Designing a nanobody against a bacterial flavin reductase like domain-containing protein

Target, a flavin reductase like domain-containing protein from Bacteria: MTNTELGPEALSIDERTQFRQAVSQFATGIAVVSVQAENTAEVHGMTINSFTSVSLDPPTVLISLKSGRTHGLIRNHLRFGVSVLHDEQVGLSALFSGKAPADSRPEFVVPNHSPVLRSALAWFECEVQQQVDIHDHTLFIARVTASGCVQGAPLLFFSSRYHRRQSWS
Starting nanobody, numbered sequentially along the chain: QVQLVESGGGLVQAGGSLRLSCAASGISGRINSMAWYRQDPGKQRALVARINSFGLTYYDDSVKGRFTISRDNAKNTVHLQMNSLKPEDTAVYYCNAWVGGESRHYWGQGTQVTVSS

The two are predicted to dock like this:
Amino acid sequence: MTNTELGPEALSIDERTQFRQAVSQFATGIAVVSVQAENTAEVHGMTINSFTSVSLDPPTVLISLKSGRTHGLIRNHLRFGVSVLHDEQVGLSALFSGKAPADSRPEFVVPNHSPVLRSALAWFECEVQQQVDIHDHTLFIARVTASGCVQGAPLLFFSSRYHRRQSWS
Amino acid sequence: QVQLVESGGGLVQAGGSLRLSCAASGISGRINSMAWYRQDPGKQRALVARINSFGLTYYDDSVKGRFTISRDNAKNTVHLQMNSLKPEDTAVYYCNAWVGGESRHYWGQGTQVTVSS
Repeated sequence: MTNTELGPEALSIDERTQFRQAVSQFATGIAVVSVQAENTAEVHGMTINSFTSVSLDPPTVLISLKSGRTHGLIRNHLRFGVSVLHDEQVGLSALFSGKAPADSRPEFVVPNHSPVLRSALAWFECEVQQQVDIHDHTLFIARVTASGCVQGAPLLFFSSRYHRRQSWS
Repeated sequence: QVQLVESGGGLVQAGGSLRLSCAASGISGRINSMAWYRQDPGKQRALVARINSFGLTYYDDSVKGRFTISRDNAKNTVHLQMNSLKPEDTAVYYCNAWVGGESRHYWGQGTQVTVSS
């Protein structure tokens, strides 16, 4: 197979598979990005593993989010919540990845301005400071205006699979 | 008492320009964002442009490249520079201030913009 099939900017199937496999070796937590729609109580969210702490002072985070409804609402409102999932919340990860029944009803709270999951391991309220469009994703660099956490074990993601803390010792 | 006072609306020929201004007073908390909305008869208010306290902006696709929102945080004032106006831009325009700590939107009384062909 040659690199001429899809043009000079595209990866071959083997190259895309190798890239995905390599990226999957970078262990992460799992988070849900959430935003409330204007003029309704409805909350939209998306599961991500792209959450990064950028700066402590001032407190700043980065997420990478694919185009879609949650992405569009963040561009409109310029704010969002992030909820880091604990190891018993695989179901919430599935829900916000579009892999669970739509009639599920996760519980959100709004500490000051953006929805976060009530039972999250950690949560962040974020105000967008900068955004950079990259292909079908946007990098949102955001100031953290409030945050909190509880004691617990994280939901882990490695080799394209969910893991719990107990399976690592 | 919170008041948002718009100014700068009026009648203009297509291709012309207007500058809307809105001053917010009586707000004791932080204004997280300010925005301009428009309302057509029989429809809900629709977001035209928003600017947050960091100066990051959002524009509806129909106005990108023609309208510019700006904000003076010290004066709690927001402006909408409207260039290359079209008859479709005719609407009542409302100023909005969002105060995140209160989860509260404040609204102006609206200013008419009319673009004649």
Everything said here about structure and binding comes from computational prediction, not from laboratory measurement.

1. Computationally, the nanobody carrying R50->L + N52->D bound far less favorably than the baseline, which here was the starting design, so neither mutation was kept. Both positions lie in CDR2, the second binding loop. In the baseline, the R50 side chain hydrogen-bonded to the backbone of the target's N76 and rested against H77, while N52 sat against L78 and hydrogen-bonded to the backbone of V128. The variant gave no reliable docked structure, so its new contacts cannot be read. One likely factor is that leucine's side chain cannot form hydrogen bonds, which would cost the hold on N76. The pair was tested together, so the blame cannot be divided.

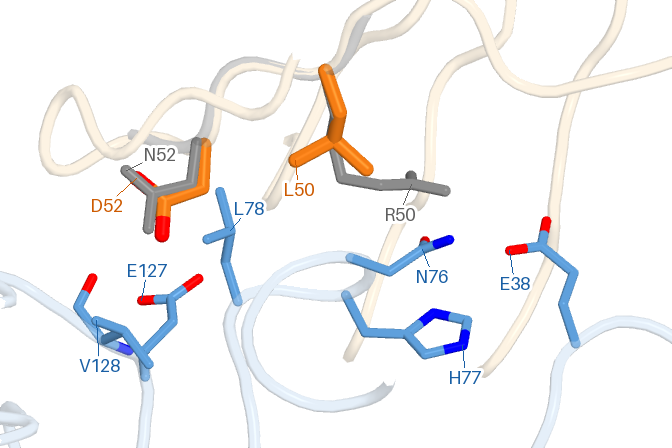
Close-up of R50->L + N52->D laid onto the earlier design's pose, with old side chains gray, new ones orange, and the target's E38, N76, H77, L78, E127 and V128 blue. The close-ups each come from a single predicted structure, whose polar contacts are dashed; the text follows the consensus of the predictions, so the two can differ.

2. Predicted binding outlook for S53->D + L56->F: strongly negative, and the baseline stood. Both residues are in CDR2. S53 made only slight contact with the target's E127, whereas L56 was buried against L78, V128 and Q131. No trustworthy pose emerged for the variant. Aspartate would bring a negative charge close to E127, which is also negative, so repulsion is a plausible contributor. The larger ring at position 56 may have mattered too, but the trial does not separate the two.

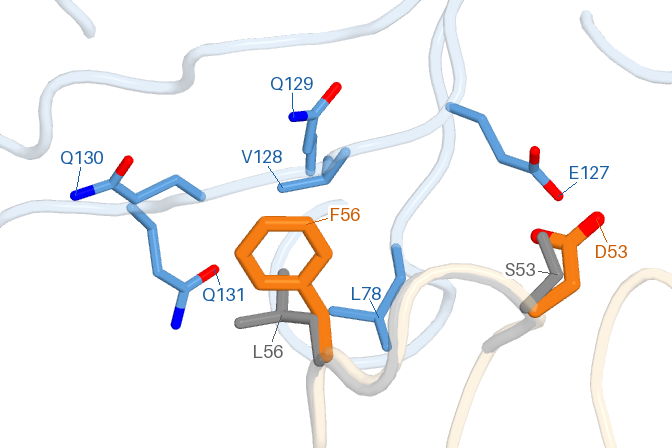
Close-up of S53->D + L56->F laid onto the earlier design's pose, with the target's L78, E127, V128, Q129, Q130 and Q131.

3. The predicted effect of S53->N + F54->T on binding, judged against the baseline, was a large reduction, and the mutations were dropped. F54, next to S53 in CDR2, covered the target's E127, Q129 and R143 with its aromatic ring. The model could not place this variant with confidence. Threonine is smaller than phenylalanine and has no ring, so it probably covered less of that surface. What asparagine did at position 53 remains unknown.

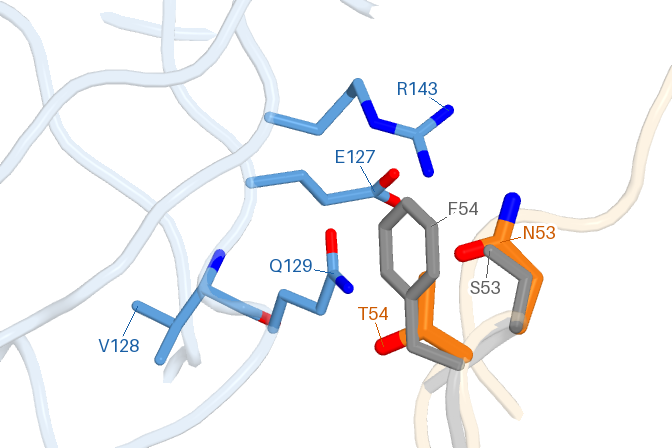
Close-up of S53->N + F54->T laid onto the earlier design's pose, with the target's E127, V128, Q129 and R143.

4. The modelled interaction between the target and the F54->Q + Y58->H variant suffered badly, and the baseline was unchanged. F54 again lost its place over E127, Q129 and R143, this time to a polar side chain. Y58, at the far end of CDR2, had lain against the target's R75 and N76. The prediction offered no dependable arrangement for the replacements. Glutamine is polar and lacks an aromatic ring, so it may be a poor substitute for phenylalanine here. The part played by histidine could not be isolated.

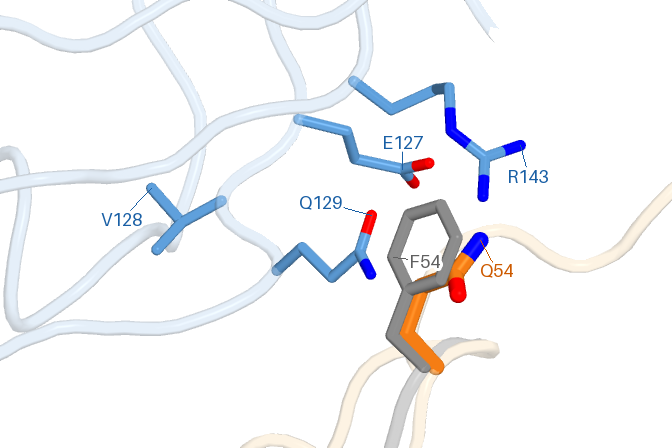
Close-up of F54->Q laid onto the earlier design's pose, with the target's E127, V128, Q129 and R143.

5. When F54->L + L56->K was introduced into the baseline, predicted binding to the target was greatly weakened, so the pair was not carried forward. Leucine at 54 kept a greasy side chain but gave up the ring. Lysine at 56 put a positive charge where leucine had nestled against the target's L78, V128 and Q131. The variant's docking was too uncertain to interpret. A charged group is likely to be a poor match for the nonpolar side chains of L78 and V128, though the change at 54 may also have contributed.

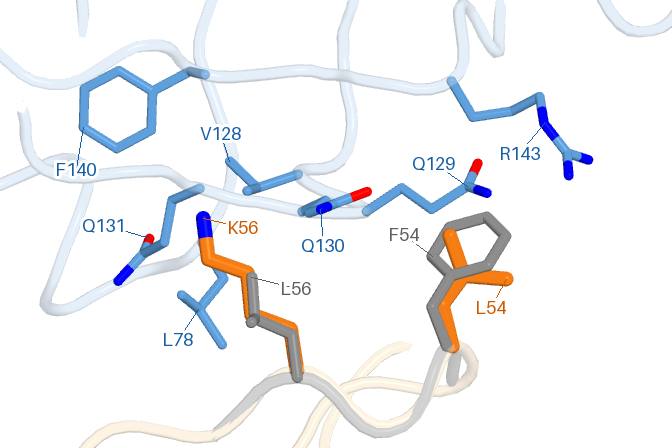
Close-up of F54->L + L56->K laid onto the earlier design's pose, with the target's L78, V128, Q129, Q130, Q131, F140 and R143.

6. Tried W98->F + G100->H; binding to the target rose, per model, and this variant became the new baseline. Both positions are in CDR3, the third binding loop. F98 kept the contacts W98 had made with the target's R79 and H113. G100 had lightly met N112 and H113, and H100 extended that light contact to E127 and T145. Elsewhere, the binder's N32 came to rest on E127, and G101 and S103 formed backbone-to-backbone hydrogen bonds with N112. Histidine has a side chain where glycine has none, which probably explains the wider reach. The gain belongs to the pair, since neither mutation was tested alone.

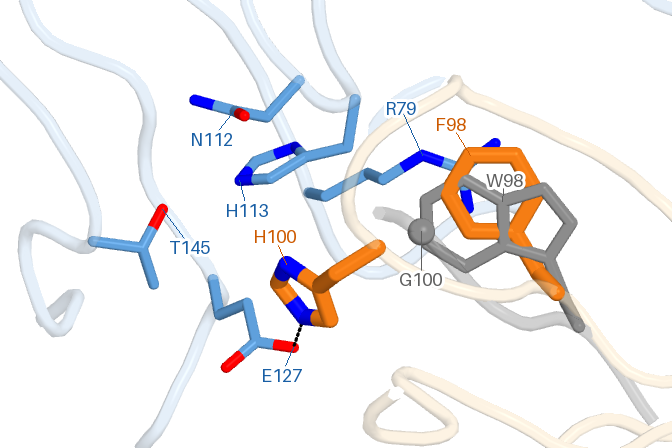
Close-up of W98->F + G100->H, with the target's R79, N112, H113, E127 and T145.

7. Computationally, the nanobody carrying F54->N + S103->P bound far less favorably than the baseline, and both mutations were discarded. F54 now rested on the target's Q129 and R143, while S103 in CDR3 shared a backbone-to-backbone hydrogen bond with N112. No convincing pose was found for the variant. Asparagine is small and polar, so it likely replaced the ring poorly. Proline's share of the damage is unresolved.

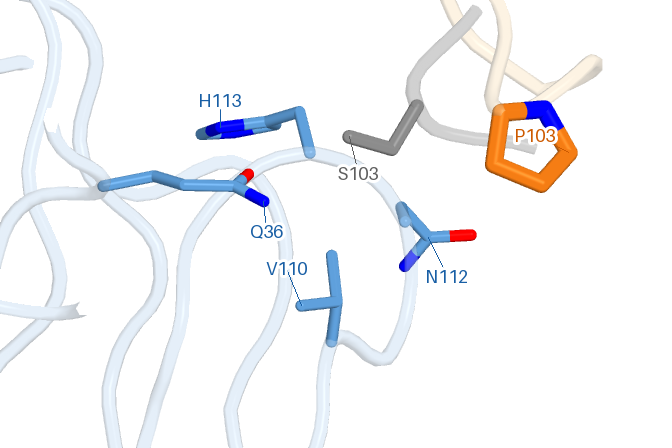
Close-up of S103->P laid onto the earlier design's pose, with the target's Q36, V110, N112 and H113.

8. Predicted binding outlook for G101->E + S103->G: strongly negative, with no change to the baseline. These CDR3 residues both held the target's N112 through backbone-to-backbone hydrogen bonds. The model gave no clear picture of what replaced them. Glutamate adds a negative charge to this edge of the interface, which may be unwelcome, but this trial alone could not show whether it or the glycine was at fault.

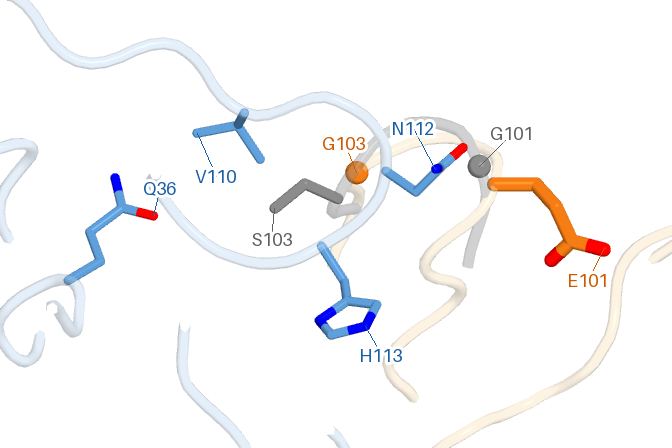
Close-up of G101->E + S103->G laid onto the earlier design's pose, with the target's Q36, V110, N112 and H113.

9. The predicted effect of F54->N + H100->S on binding, judged against the baseline, was a large reduction, and the variant was set aside. It removed the phenylalanine resting on the target's Q129 and R143, along with the histidine that lightly touched N112, H113, E127 and T145. The resulting pose was too doubtful to describe. Both replacements are smaller and lack a ring, so lost surface coverage is a reasonable inference, without saying which loss mattered more.

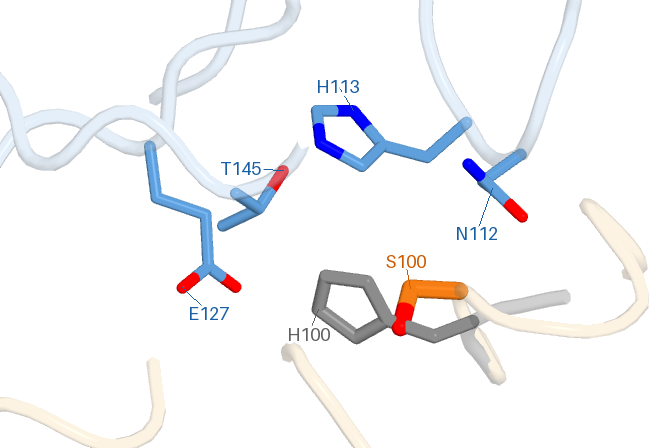
Close-up of H100->S laid onto the earlier design's pose, with the target's N112, H113, E127 and T145.

10. The modelled interaction between the target and the F98->Y + G101->R variant suffered, though less severely than in the trials that gave no reliable pose, and the baseline stayed. Y98 still lay against the target's R79 and H113. R101 kept only a light contact with N112 in place of G101's backbone hydrogen bond. S103 exchanged its own backbone pairing for a side-chain hydrogen bond to the N112 backbone. N32, in CDR1, lost both its hydrogen bond to E127 and its packing there. That lost polar contact may account for part of the decline.

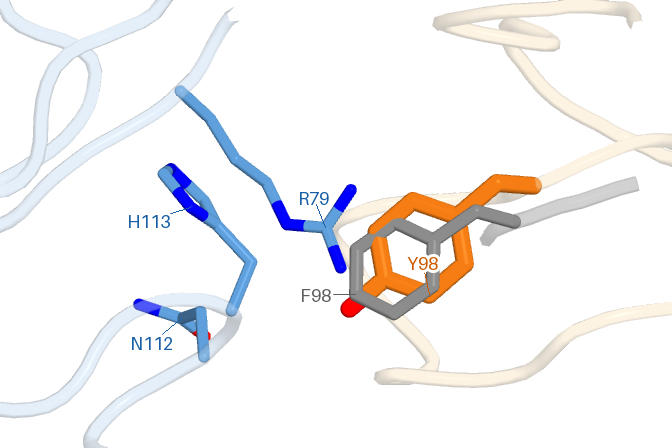
Close-up of F98->Y, with the target's R79, N112 and H113.

11. When R30->Q + Y58->K was introduced into the baseline, predicted binding to the target was greatly weakened, and neither mutation survived. R30, in CDR1, had formed a salt bridge with the target's E127, and Y58 had covered R75 and N76. The variant could not be docked reliably. Glutamine is uncharged and cannot keep a salt bridge, while lysine sets a positive charge near the positive R75. Either could have hurt, and the trial does not tell them apart.

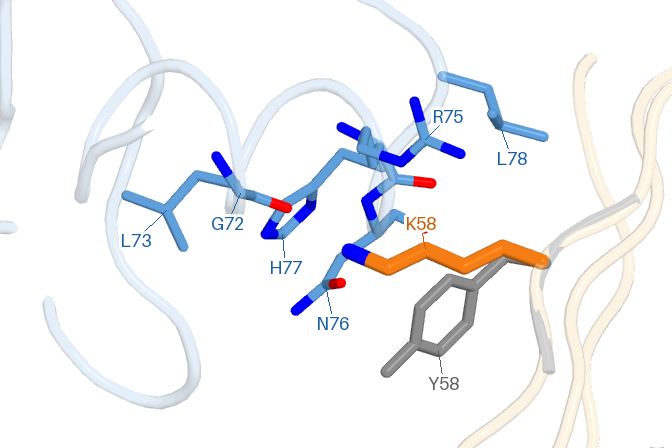
Close-up of Y58->K laid onto the earlier design's pose, with the target's G72, L73, R75, N76, H77 and L78.

12. Tried F54->Y + L56->I; binding to the target dropped sharply, per model, and the baseline remained. Both substitutions are conservative: tyrosine keeps the ring over the target's Q129 and R143, and isoleucine stays greasy beside L78, V128 and Q131. With no dependable pose, the contacts do not explain so large a loss. Tyrosine's extra polar group or isoleucine's different shape may fit poorly, but that is only a possibility.

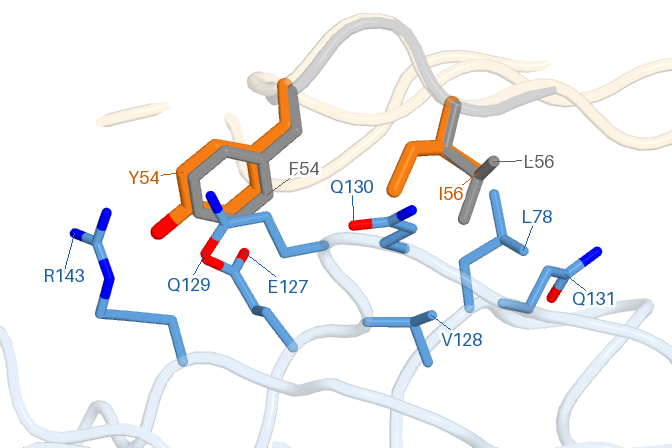
Close-up of F54->Y + L56->I laid onto the earlier design's pose, with the target's L78, E127, V128, Q129, Q130, Q131 and R143.

13. Computationally, the nanobody carrying G101->R + S103->G bound more favorably than the baseline and replaced it. This is puzzling from the contacts alone: both backbone hydrogen bonds to the target's N112 gave way to light touches, and N32 no longer packed against E127. In return, H100 settled against R79, which may have helped. The comparison with G101->E + S103->G is useful, because both variants were built on the same baseline and differ only at position 101. Beside G103, the model clearly preferred arginine to glutamate.

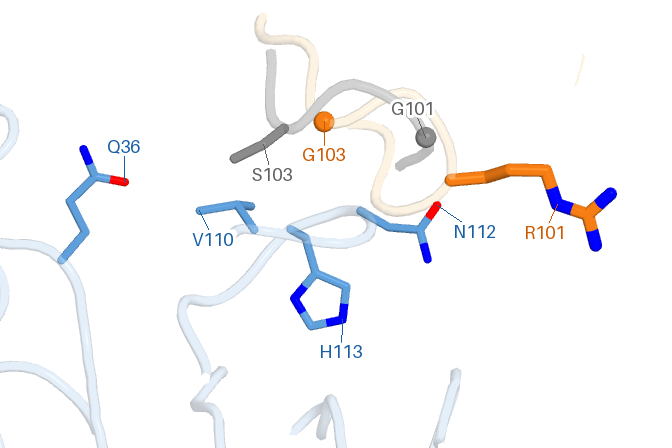
Close-up of G101->R + S103->G, with the target's Q36, V110, N112 and H113.

14. Predicted binding outlook for G29->E + E102->L: positive, and both mutations were carried forward. Neither residue was a major contact. Position 29, in CDR1, had no lasting contact with the target before or after, and position 102, in CDR3, only grazed N112 in both cases. The visible gains were elsewhere: N32 packed on E127 again, and R50 added a salt bridge with E38 and a hydrogen bond to the N76 side chain. How the mutations led to these gains is not evident from the contacts.

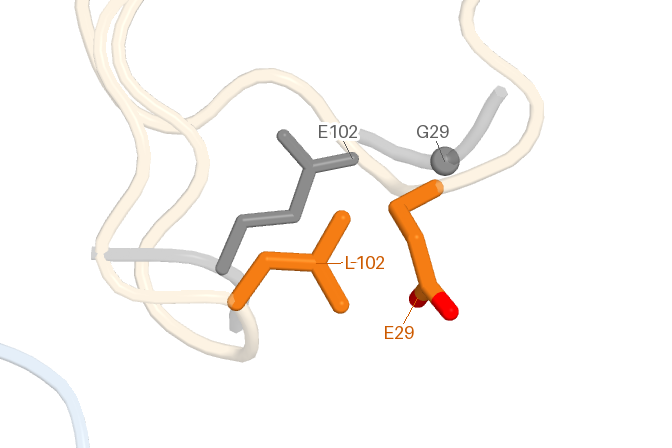
Close-up of G29->E + E102->L, with no target residue close enough to be drawn.

15. The predicted effect of N32->R + Y58->F on binding, judged against the baseline, was a large reduction, so the baseline held. R32 exchanged N32's hydrogen bond with the target's E127 for a salt bridge and also packed on T145. F58 kept its contact with N76 but lost R75. Meanwhile, R50 lost its hydrogen bond to the N76 side chain, and L56 withdrew from Q129 and Q130, although G103 gained a backbone pairing with N112. The new salt bridge apparently did not make up for the losses around it.

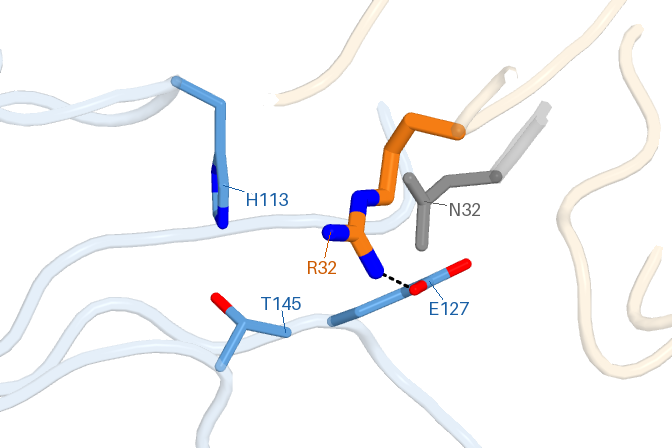
Close-up of N32->R, with the target's H113, E127 and T145.

The best design overall was the variant from trial 14, which combined G29->E, W98->F, G100->H, G101->R, E102->L and S103->G. It was predicted to bind far better than the starting nanobody, with a confidently modelled interface.

Final nanobody: QVQLVESGGGLVQAGGSLRLSCAASGISERINSMAWYRQDPGKQRALVARINSFGLTYYDDSVKGRFTISRDNAKNTVHLQMNSLKPEDTAVYYCNAFVHRLGRHYWGQGTQVTVSS

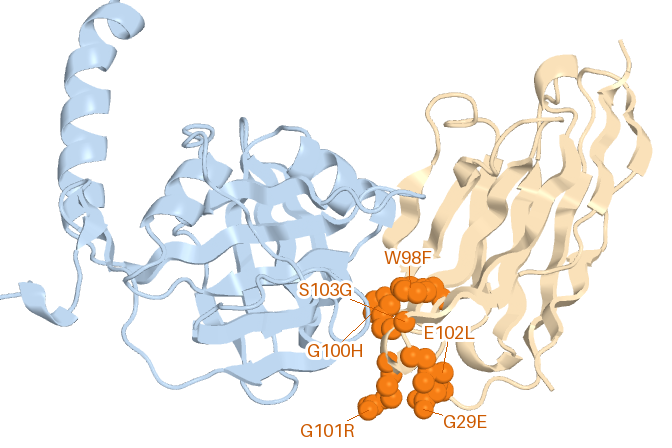
The whole final complex, with the target pale blue, the binder pale orange, and the side chains that differ from the start shown as orange spheres.

What this target wants from a binder

The predictions favor leaving CDR2 largely alone. F54 covers the target's E127, V128, Q129 and R143, and every replacement tried there, whether polar, greasy or aromatic, came with a large predicted loss. Each was paired with another mutation, so the case for phenylalanine is strong but not isolated. Position 56 favors leucine against L78, V128 and the neighboring glutamines. Phenylalanine, lysine and isoleucine all appeared in failed pairs.

Around these greasy contacts, the model favors polar anchors: R50 for E38 and N76, N52 for the V128 backbone, and S53 for E127. Y58 suits R75 and N76, and its replacements also appeared only in losing pairs. In CDR1, N32 appears well matched to E127, and a salt bridge from arginine was no substitute. R30 is less certain, since its early salt bridge is absent from the final interface.

CDR3 is where change was predicted to pay. It favors an aromatic residue at 98 against R79 and H113, with phenylalanine in the best design, and histidine at 100 reaching R79, H113 and E127. Arginine at 101 was favored beside G103 but not beside Y98, so its value depends on its neighbors. The predictions advise against glutamate at 101, a negative charge at 53 near E127, and small polar residues in place of F54. The benefit of E29 and L102 is best treated as a joint effect that the contacts do not explain.